# Tuning a nanobody against a GCN5-related N-acetyltransferase

The target is a GCN5-related N-acetyltransferase from Methanofollis.

Target sequence: MATVIRPYRDDDFETVMAIERGEDGSDYQSAVFVRQAGVLFPQTFFVLEHEGTAAGFTVGGGVQGDGGRAWVLRLKVRADLRGRGFGRLLLSCLLDALHDRGVAEVLLSVSPQNLPAVRLYESSGFGVAVKEEGYFGEGEDRLLMRLPPG

Starting nanobody, numbered sequentially along the chain: QVQLQESGGGLVQAGGSLRLSCAASERDYRIYNVGWFRQAPGREREFLAQINIRRGYTYYAESVKDRTTISRDNAKNTVYLEMNNLNADDTGIYFCAALFKPRSNKKVYRMYWGQGTQVTVSS

Backbone model:
Amino acid sequence: MATVIRPYRDDDFETVMAIERGEDGSDYQSAVFVRQAGVLFPQTFFVLEHEGTAAGFTVGGGVQGDGGRAWVLRLKVRADLRGRGFGRLLLSCLLDALHDRGVAEVLLSVSPQNLPAVRLYESSGFGVAVKEEGYFGEGEDRLLMRLPPG
Amino acid sequence: QVQLQESGGGLVQAGGSLRLSCAASERDYRIYNVGWFRQAPGREREFLAQINIRRGYTYYAESVKDRTTISRDNAKNTVYLEMNNLNADDTGIYFCAALFKPRSNKKVYRMYWGQGTQVTVSS
Repeated sequence: MATVIRPYRDDDFETVMAIERGEDGSDYQSAVFVRQAGVLFPQTFFVLEHEGTAAGFTVGGGVQGDGGRAWVLRLKVRADLRGRGFGRLLLSCLLDALHDRGVAEVLLSVSPQNLPAVRLYESSGFGVAVKEEGYFGEGEDRLLMRLPPG
Repeated sequence: QVQLQESGGGLVQAGGSLRLSCAASERDYRIYNVGWFRQAPGREREFLAQINIRRGYTYYAESVKDRTTISRDNAKNTVYLEMNNLNADDTGIYFCAALFKPRSNKKVYRMYWGQGTQVTVSS
């Protein structure tokens, strides 16, 4: 079983866009995000390949003007491949890359209802810093989670 | 070059426990994650647990989390899997795998697999 995590490449666009979009997302908004992430975050945008095909991806982004802080912007695994630990592998790779770039503190937002993701982040050392009602609009509450400096 | 060796398999009575070891053949600070997987006859390989080597955080498959513990001994380059209350469905080959960054400095992480160890649960 060959599993590889590597930097995003331009020829990954279609497969990564499909993973970003999922079943109910917008083609346009997904394409915009993936294209821009490839330009803005080339050193913290990783694709997980499993048996020669893209199974997931992650994107991190540094806070401008604050080299010690970054955010996990995306962590997604194909729905049919979830439950195999791929999300944790991607997260570990991203955190390692952020640390190598001088990041000490990592943040993210996650729906309180996404219990598997919350558990993944908590078991990786993230703690809930605050709950924001309507962070992305009505009905879009989020937990803001923080991995403190090691 | 990283090489992984599983040990601790064998015949176990139903209701018993197993403790598996995954030892790296040499120390390598570029190992970032170690996971345990298993494969029952005629089935696909199933994720069980993983541990982050540098930070110690763990993650478990939902189906086994209530009876499974993964742990590490970084001084020995060894990761352990303990599983209690075994039943016949736990029979299979157990593999460890490591997420590792090659010395080639290509910024590519690879998963390296051990050869596996057989666990057989008898009633």

All structures here were computed, and the effect of each swap was inferred from those predictions rather than measured.

## 1. Y57S

With Y57S in CDR2, the nanobody was less likely to bind, by the model. The tyrosine had rested against target residues S123, S124 and G125, at the end of a helix, and without it the model could not place the binder reliably. Such small residues leave room for a flat ring to lie close to the backbone, and serine was probably too short to cover that surface. The starting design remained the parent sequence.

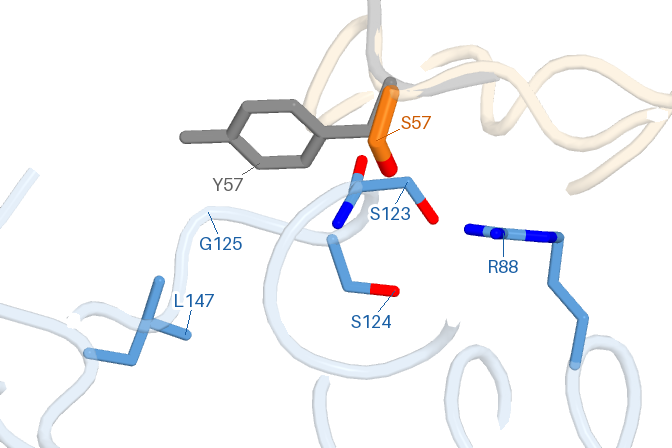
Y57S laid onto the earlier pose near target R88, S123, S124, G125 and L147, with the old side chain gray, the new one orange and the target's residues blue. Dashes in these pictures mark polar contacts in a single prediction; only those that persist from model to model count as bonds in the text.

## 2. K101R

K101R, in CDR3, had a positive predicted effect. The lysine had formed salt bridges with target D96 and D100, one helical turn apart, and arginine kept both. Its broad guanidinium group offers more hydrogen-bond donors, which may suit two neighboring carboxylates better.

Elsewhere, binder T58 lost a backbone hydrogen bond to target S123, and binder K65 no longer sat near the like charge of target R119. K101R joined the parent sequence.

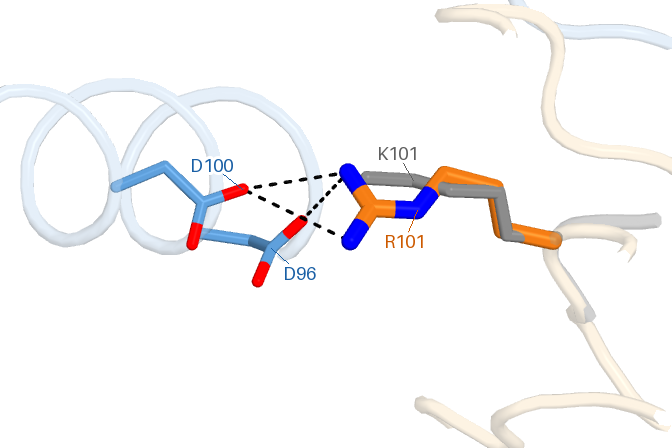
K101R beside target D96 and D100.

## 3. K106P

Computed binding went down with K106P. Neither residue at this CDR3 position touched the target consistently, so contacts do not explain the drop. Proline restricts the backbone and may have disturbed the shape of the loop. The lysine stayed.

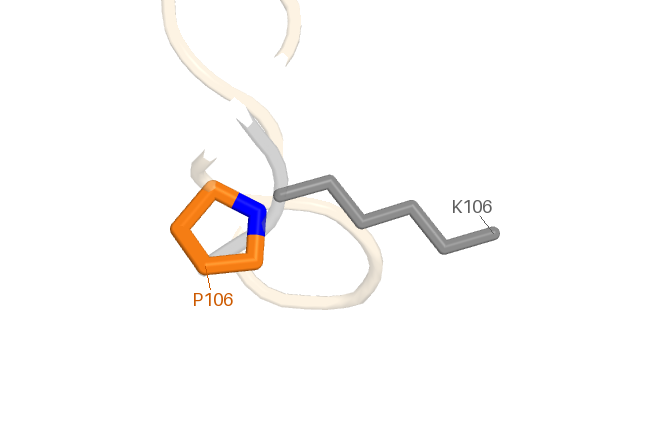
K106P, with no target residue close enough to be drawn.

## 4. Y109F

The CDR3 swap Y109F made the modelled interaction far weaker. The tyrosine had paired its backbone with that of target I5, nestled against F46, C93 and D96, and hydrogen-bonded to D96. With phenylalanine, the predicted complex became uncertain.

The two side chains differ only by a hydroxyl, which points to the hydrogen bond with target D96 as an important anchor. The swap was dropped.

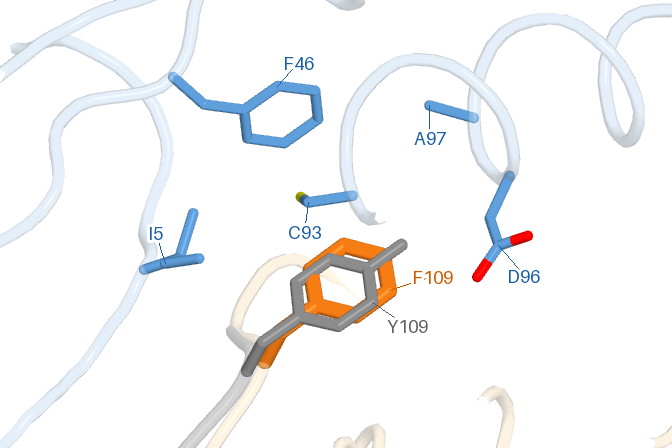
Y109F among target I5, F46, C93, D96 and A97.

## 5. K107R

The design carrying K107R ranked better. At this CDR3 position, lysine had leaned on target P7. Arginine lay against F46, A97 and D100 instead, and made salt bridges with D96 and D100. Its extra reach plausibly let it use both a nonpolar surface and the acidic patch already engaged by binder R101. It was carried forward.

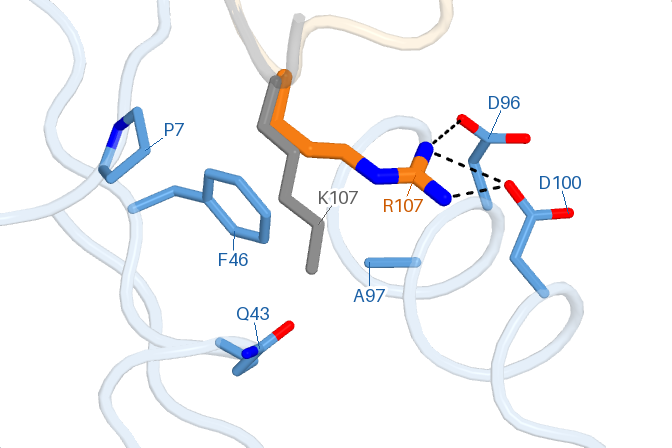
K107R near target P7, Q43, F46, D96, A97 and D100.

## 6. N33Y, N52R, Y57R and Y109G

Together, N33Y, N52R, Y57R and Y109G had a strongly negative predicted effect. In the parent sequence, binder N33 (CDR1) and N52 (CDR2) both hydrogen-bonded to target S92, and N33 also touched L89. Binder Y57 covered target S123 through G125, while Y109 engaged I5, C93 and D96.

The variant had no dependable binding arrangement. Removing the Y109 side chain is a natural suspect after design 4, but no one swap can be blamed among four. None was kept.

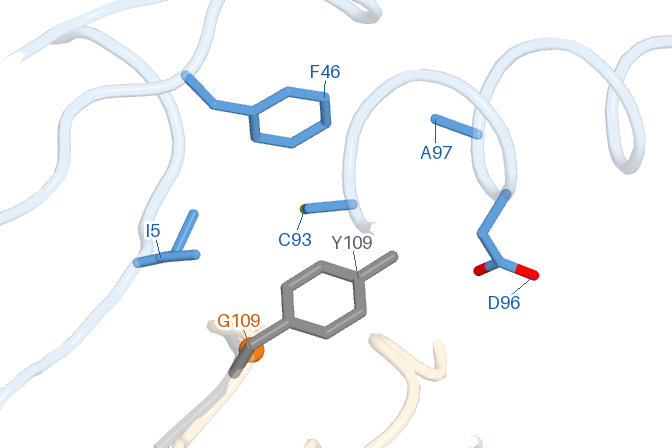
Y109G, one of the four swaps, near target I5, F46, C93, D96 and A97.

## 7. N33D, R55I, R107Y and V108A

Combining N33D, R55I, R107Y and V108A left the binder much less likely to bind, by the model. Beforehand, binder N33 had contacted target L89 and S92, R55 in CDR2 had rested on L147, R107 had bridged to D96 and D100, and V108 in CDR3 had grazed V4, I5 and R6.

The model could not settle on a complex. Removing two positive charges and adding a negative one may have been a poor match for the target's acidic patch, though the individual effects are unknown. The parent sequence was unchanged.

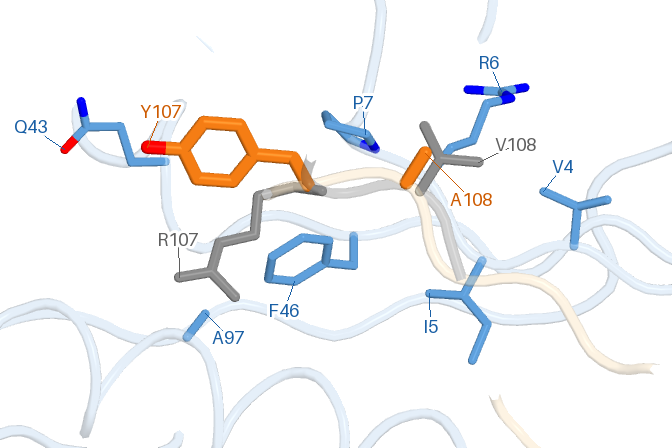
R107Y and V108A near target V4, I5, R6, P7, Q43, F46 and A97.

## 8. Y109K

Y109K sent computed binding sharply down. The tyrosine's contacts with target I5, C93 and D96 gave way to an uncertain placement of the binder. Lysine could in principle pair with D96, but it has no ring to fill the space beside I5 and C93. Taken with Y109F, this suggests that the site needs both the ring and its polar tip. Tyrosine was retained.

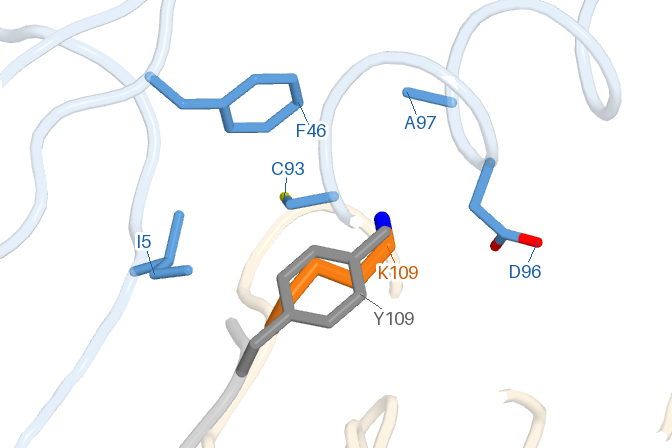
Y109K among target I5, F46, C93, D96 and A97.

## 9. I53W

I53W, in CDR2, ranked about the same as the parent sequence. Neither side chain made lasting contact with the target, which may be why the extra bulk was tolerated. Nearby, binder R55 gained a hydrogen bond to the backbone of target P148, with no clear benefit. The swap was not adopted.

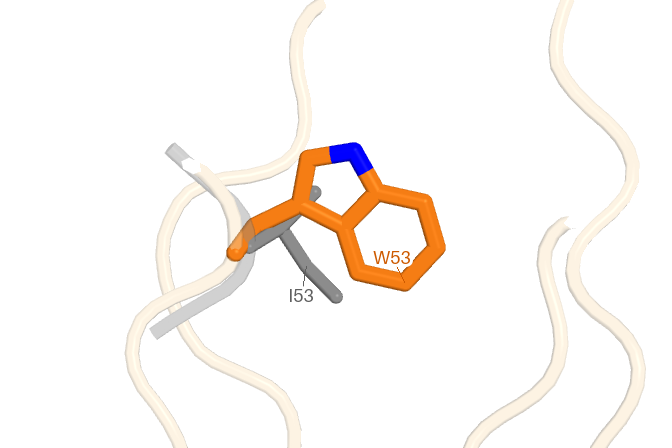
I53W, with no target residue close enough to be drawn.

## 10. V34A

The predicted effect of V34A was neutral. This CDR1 position stayed off the target with either residue, but other contacts shifted. Binder R107 gained a hydrogen bond to the backbone of target P42 while losing its D96 salt bridge and its contact with A97, and binder L99 came away from target L89. These changes may have offset one another. The parent sequence kept its valine.

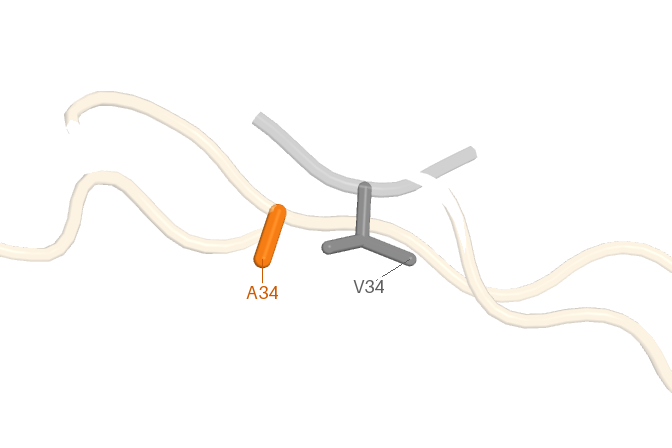
V34A, with no target residue close enough to be drawn.

## 11. V108E

The modelled interaction got weaker with V108E. Valine had brushed target V4, I5 and R6, whereas glutamate brushed only I5 and R6 and formed no salt bridge with that arginine. Binder R107 also lost its close packing against target D100. An unpaired charge may fit poorly beside this strand, or it may have unsettled its neighbor. The swap was discarded.

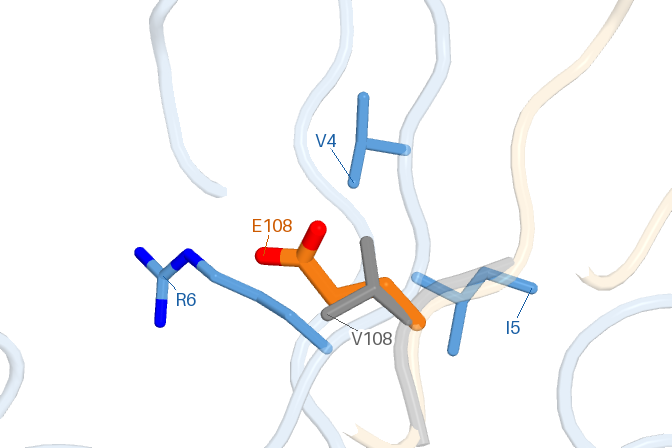
V108E alongside target V4, I5 and R6.

## 12. Y32H

Computed binding held roughly level with Y32H in CDR1. Tyrosine had touched and hydrogen-bonded to target D96. Histidine lay against S92, C93 and D96 and hydrogen-bonded to the S92 backbone instead, while binder R54 picked up a salt bridge with D96. One set of contacts seems to have replaced another of similar value, and the parent sequence stood.

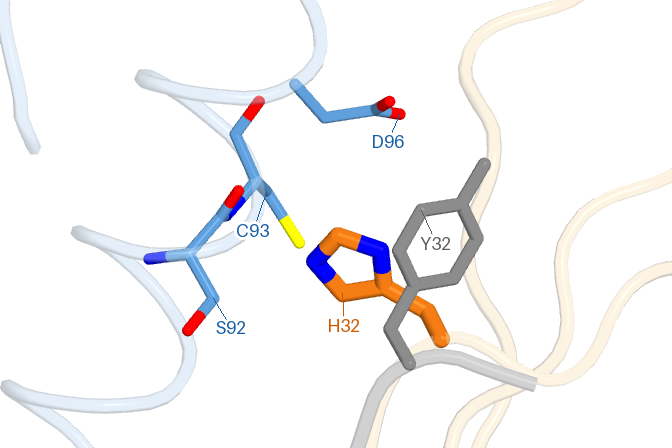
Y32H next to target S92, C93 and D96.

## 13. Y32T

Y32T made the nanobody more likely to bind, by the model. Threonine only skimmed target D96, giving up the tyrosine's hydrogen bond. Binder R54 gained a salt bridge with D96. Binder R107 lost its own, along with its contacts with target F46 and A97, and hydrogen-bonded to the P42 backbone.

The R54 bridge had also appeared with histidine, so it cannot explain the gain alone. Perhaps a side chain smaller than either ring eased crowding around target D96. Y32T entered the parent sequence.

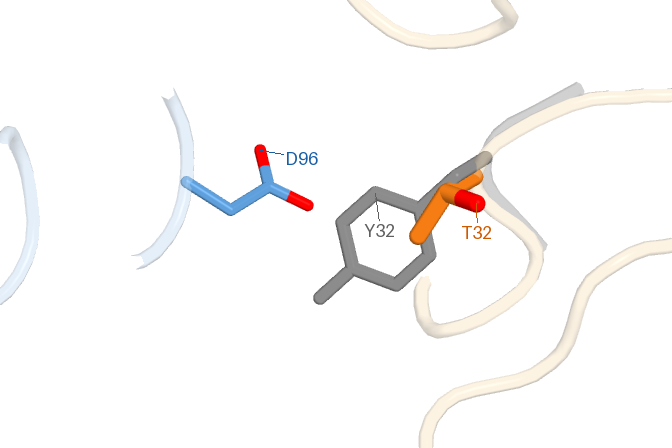
Y32T beside target D96.

## 14. V34A

Tried on the parent sequence that now carried T32, V34A strengthened the modelled interaction. The position again made no steady contact with the target. This time, binder R30 in CDR1 gained salt bridges with target D96 and D100. Binder R107 returned to target F46 but left P7 and the P42 backbone, and binder L99 lost touch with target L89.

The same swap had been neutral with Y32, so the smaller residues at 32 and 34 may together have let CDR1 bring R30 to the acidic patch. The alanine was kept.

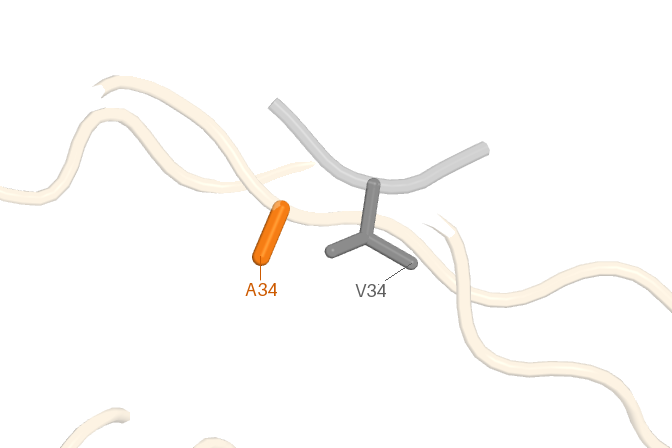
V34A in the T32 background, with no target residue close enough to be drawn.

## 15. N33S, N52E, I53W and V108I

With N33S, N52E, I53W and V108I together, the design ranked better. Binder N33's hydrogen bond to target S92 gave way to light serine contacts with L89 and S92. Positions 52 and 53 had no steady target contact before or after. I108 grazed target V4, I5 and P7, much as valine had, but no longer R6.

Elsewhere, binder T32 settled against target D96, R107 regained P7 and its hydrogen bond to the P42 backbone, and binder M111 lost contact with L89. The benefit may have come from these indirect adjustments, and it cannot be assigned to any one swap. All four were kept.

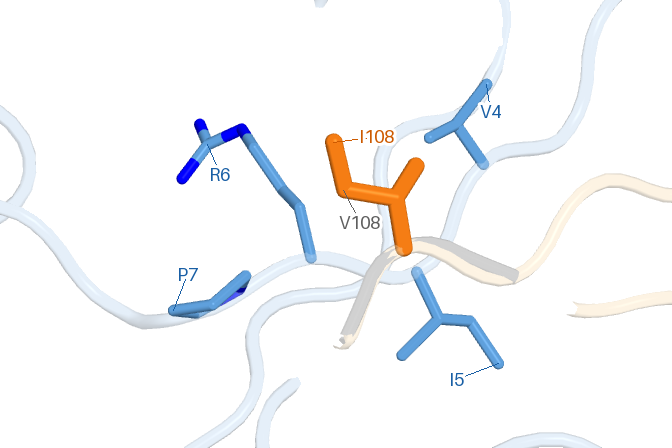
V108I, one of the four swaps, alongside target V4, I5, R6 and P7.

## What this target wants from a binder

Design 15 was the best overall, ranking far better than the start and giving a confident predicted interface. It carried Y32T, N33S, V34A, N52E, I53W, K101R, K107R and V108I.

Final sequence: QVQLQESGGGLVQAGGSLRLSCAASERDYRITSAGWFRQAPGREREFLAQIEWRRGYTYYAESVKDRTTISRDNAKNTVYLEMNNLNADDTGIYFCAALFRPRSNKRIYRMYWGQGTQVTVSS

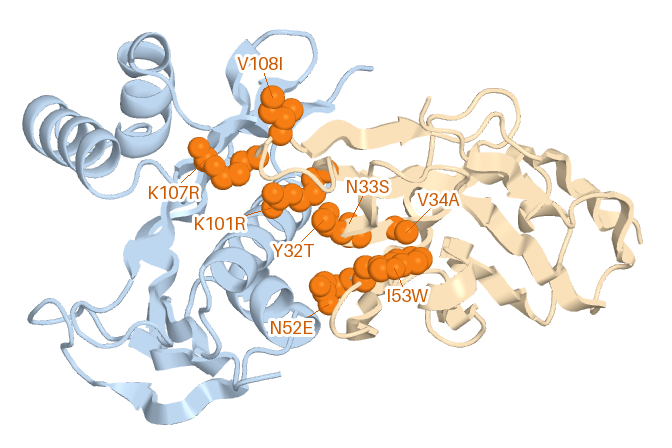
The whole final complex, with the target pale blue, the binder pale orange and the side chains that differ from the start shown as orange spheres.

The predictions favor a CDR3 that runs along the target's first strand, with the backbones of binder Y109 and M111 pairing with target I5 and T3. Position 109 appears to need tyrosine, whose ring sat against target F46 and C93 while its hydroxyl could reach D96. A second tyrosine, binder Y57, covered target S124 and G125. Binder Q50 and Y59 rested on target R88, and R55 on L147, though these were never changed singly.

The predictions also favor arginines around the target's acidic D96 and D100, supplied in the end by binder R30 and R101. Arginine outranked lysine at 107 too, although its partners varied and it finished against target P7, P42, Q43 and F46. In CDR1, small residues were favored: threonine at 32 and, with it in place, alanine at 34.

By the model, the swaps to avoid are phenylalanine or lysine at binder position 109, serine at 57, proline at 106 and glutamate at 108.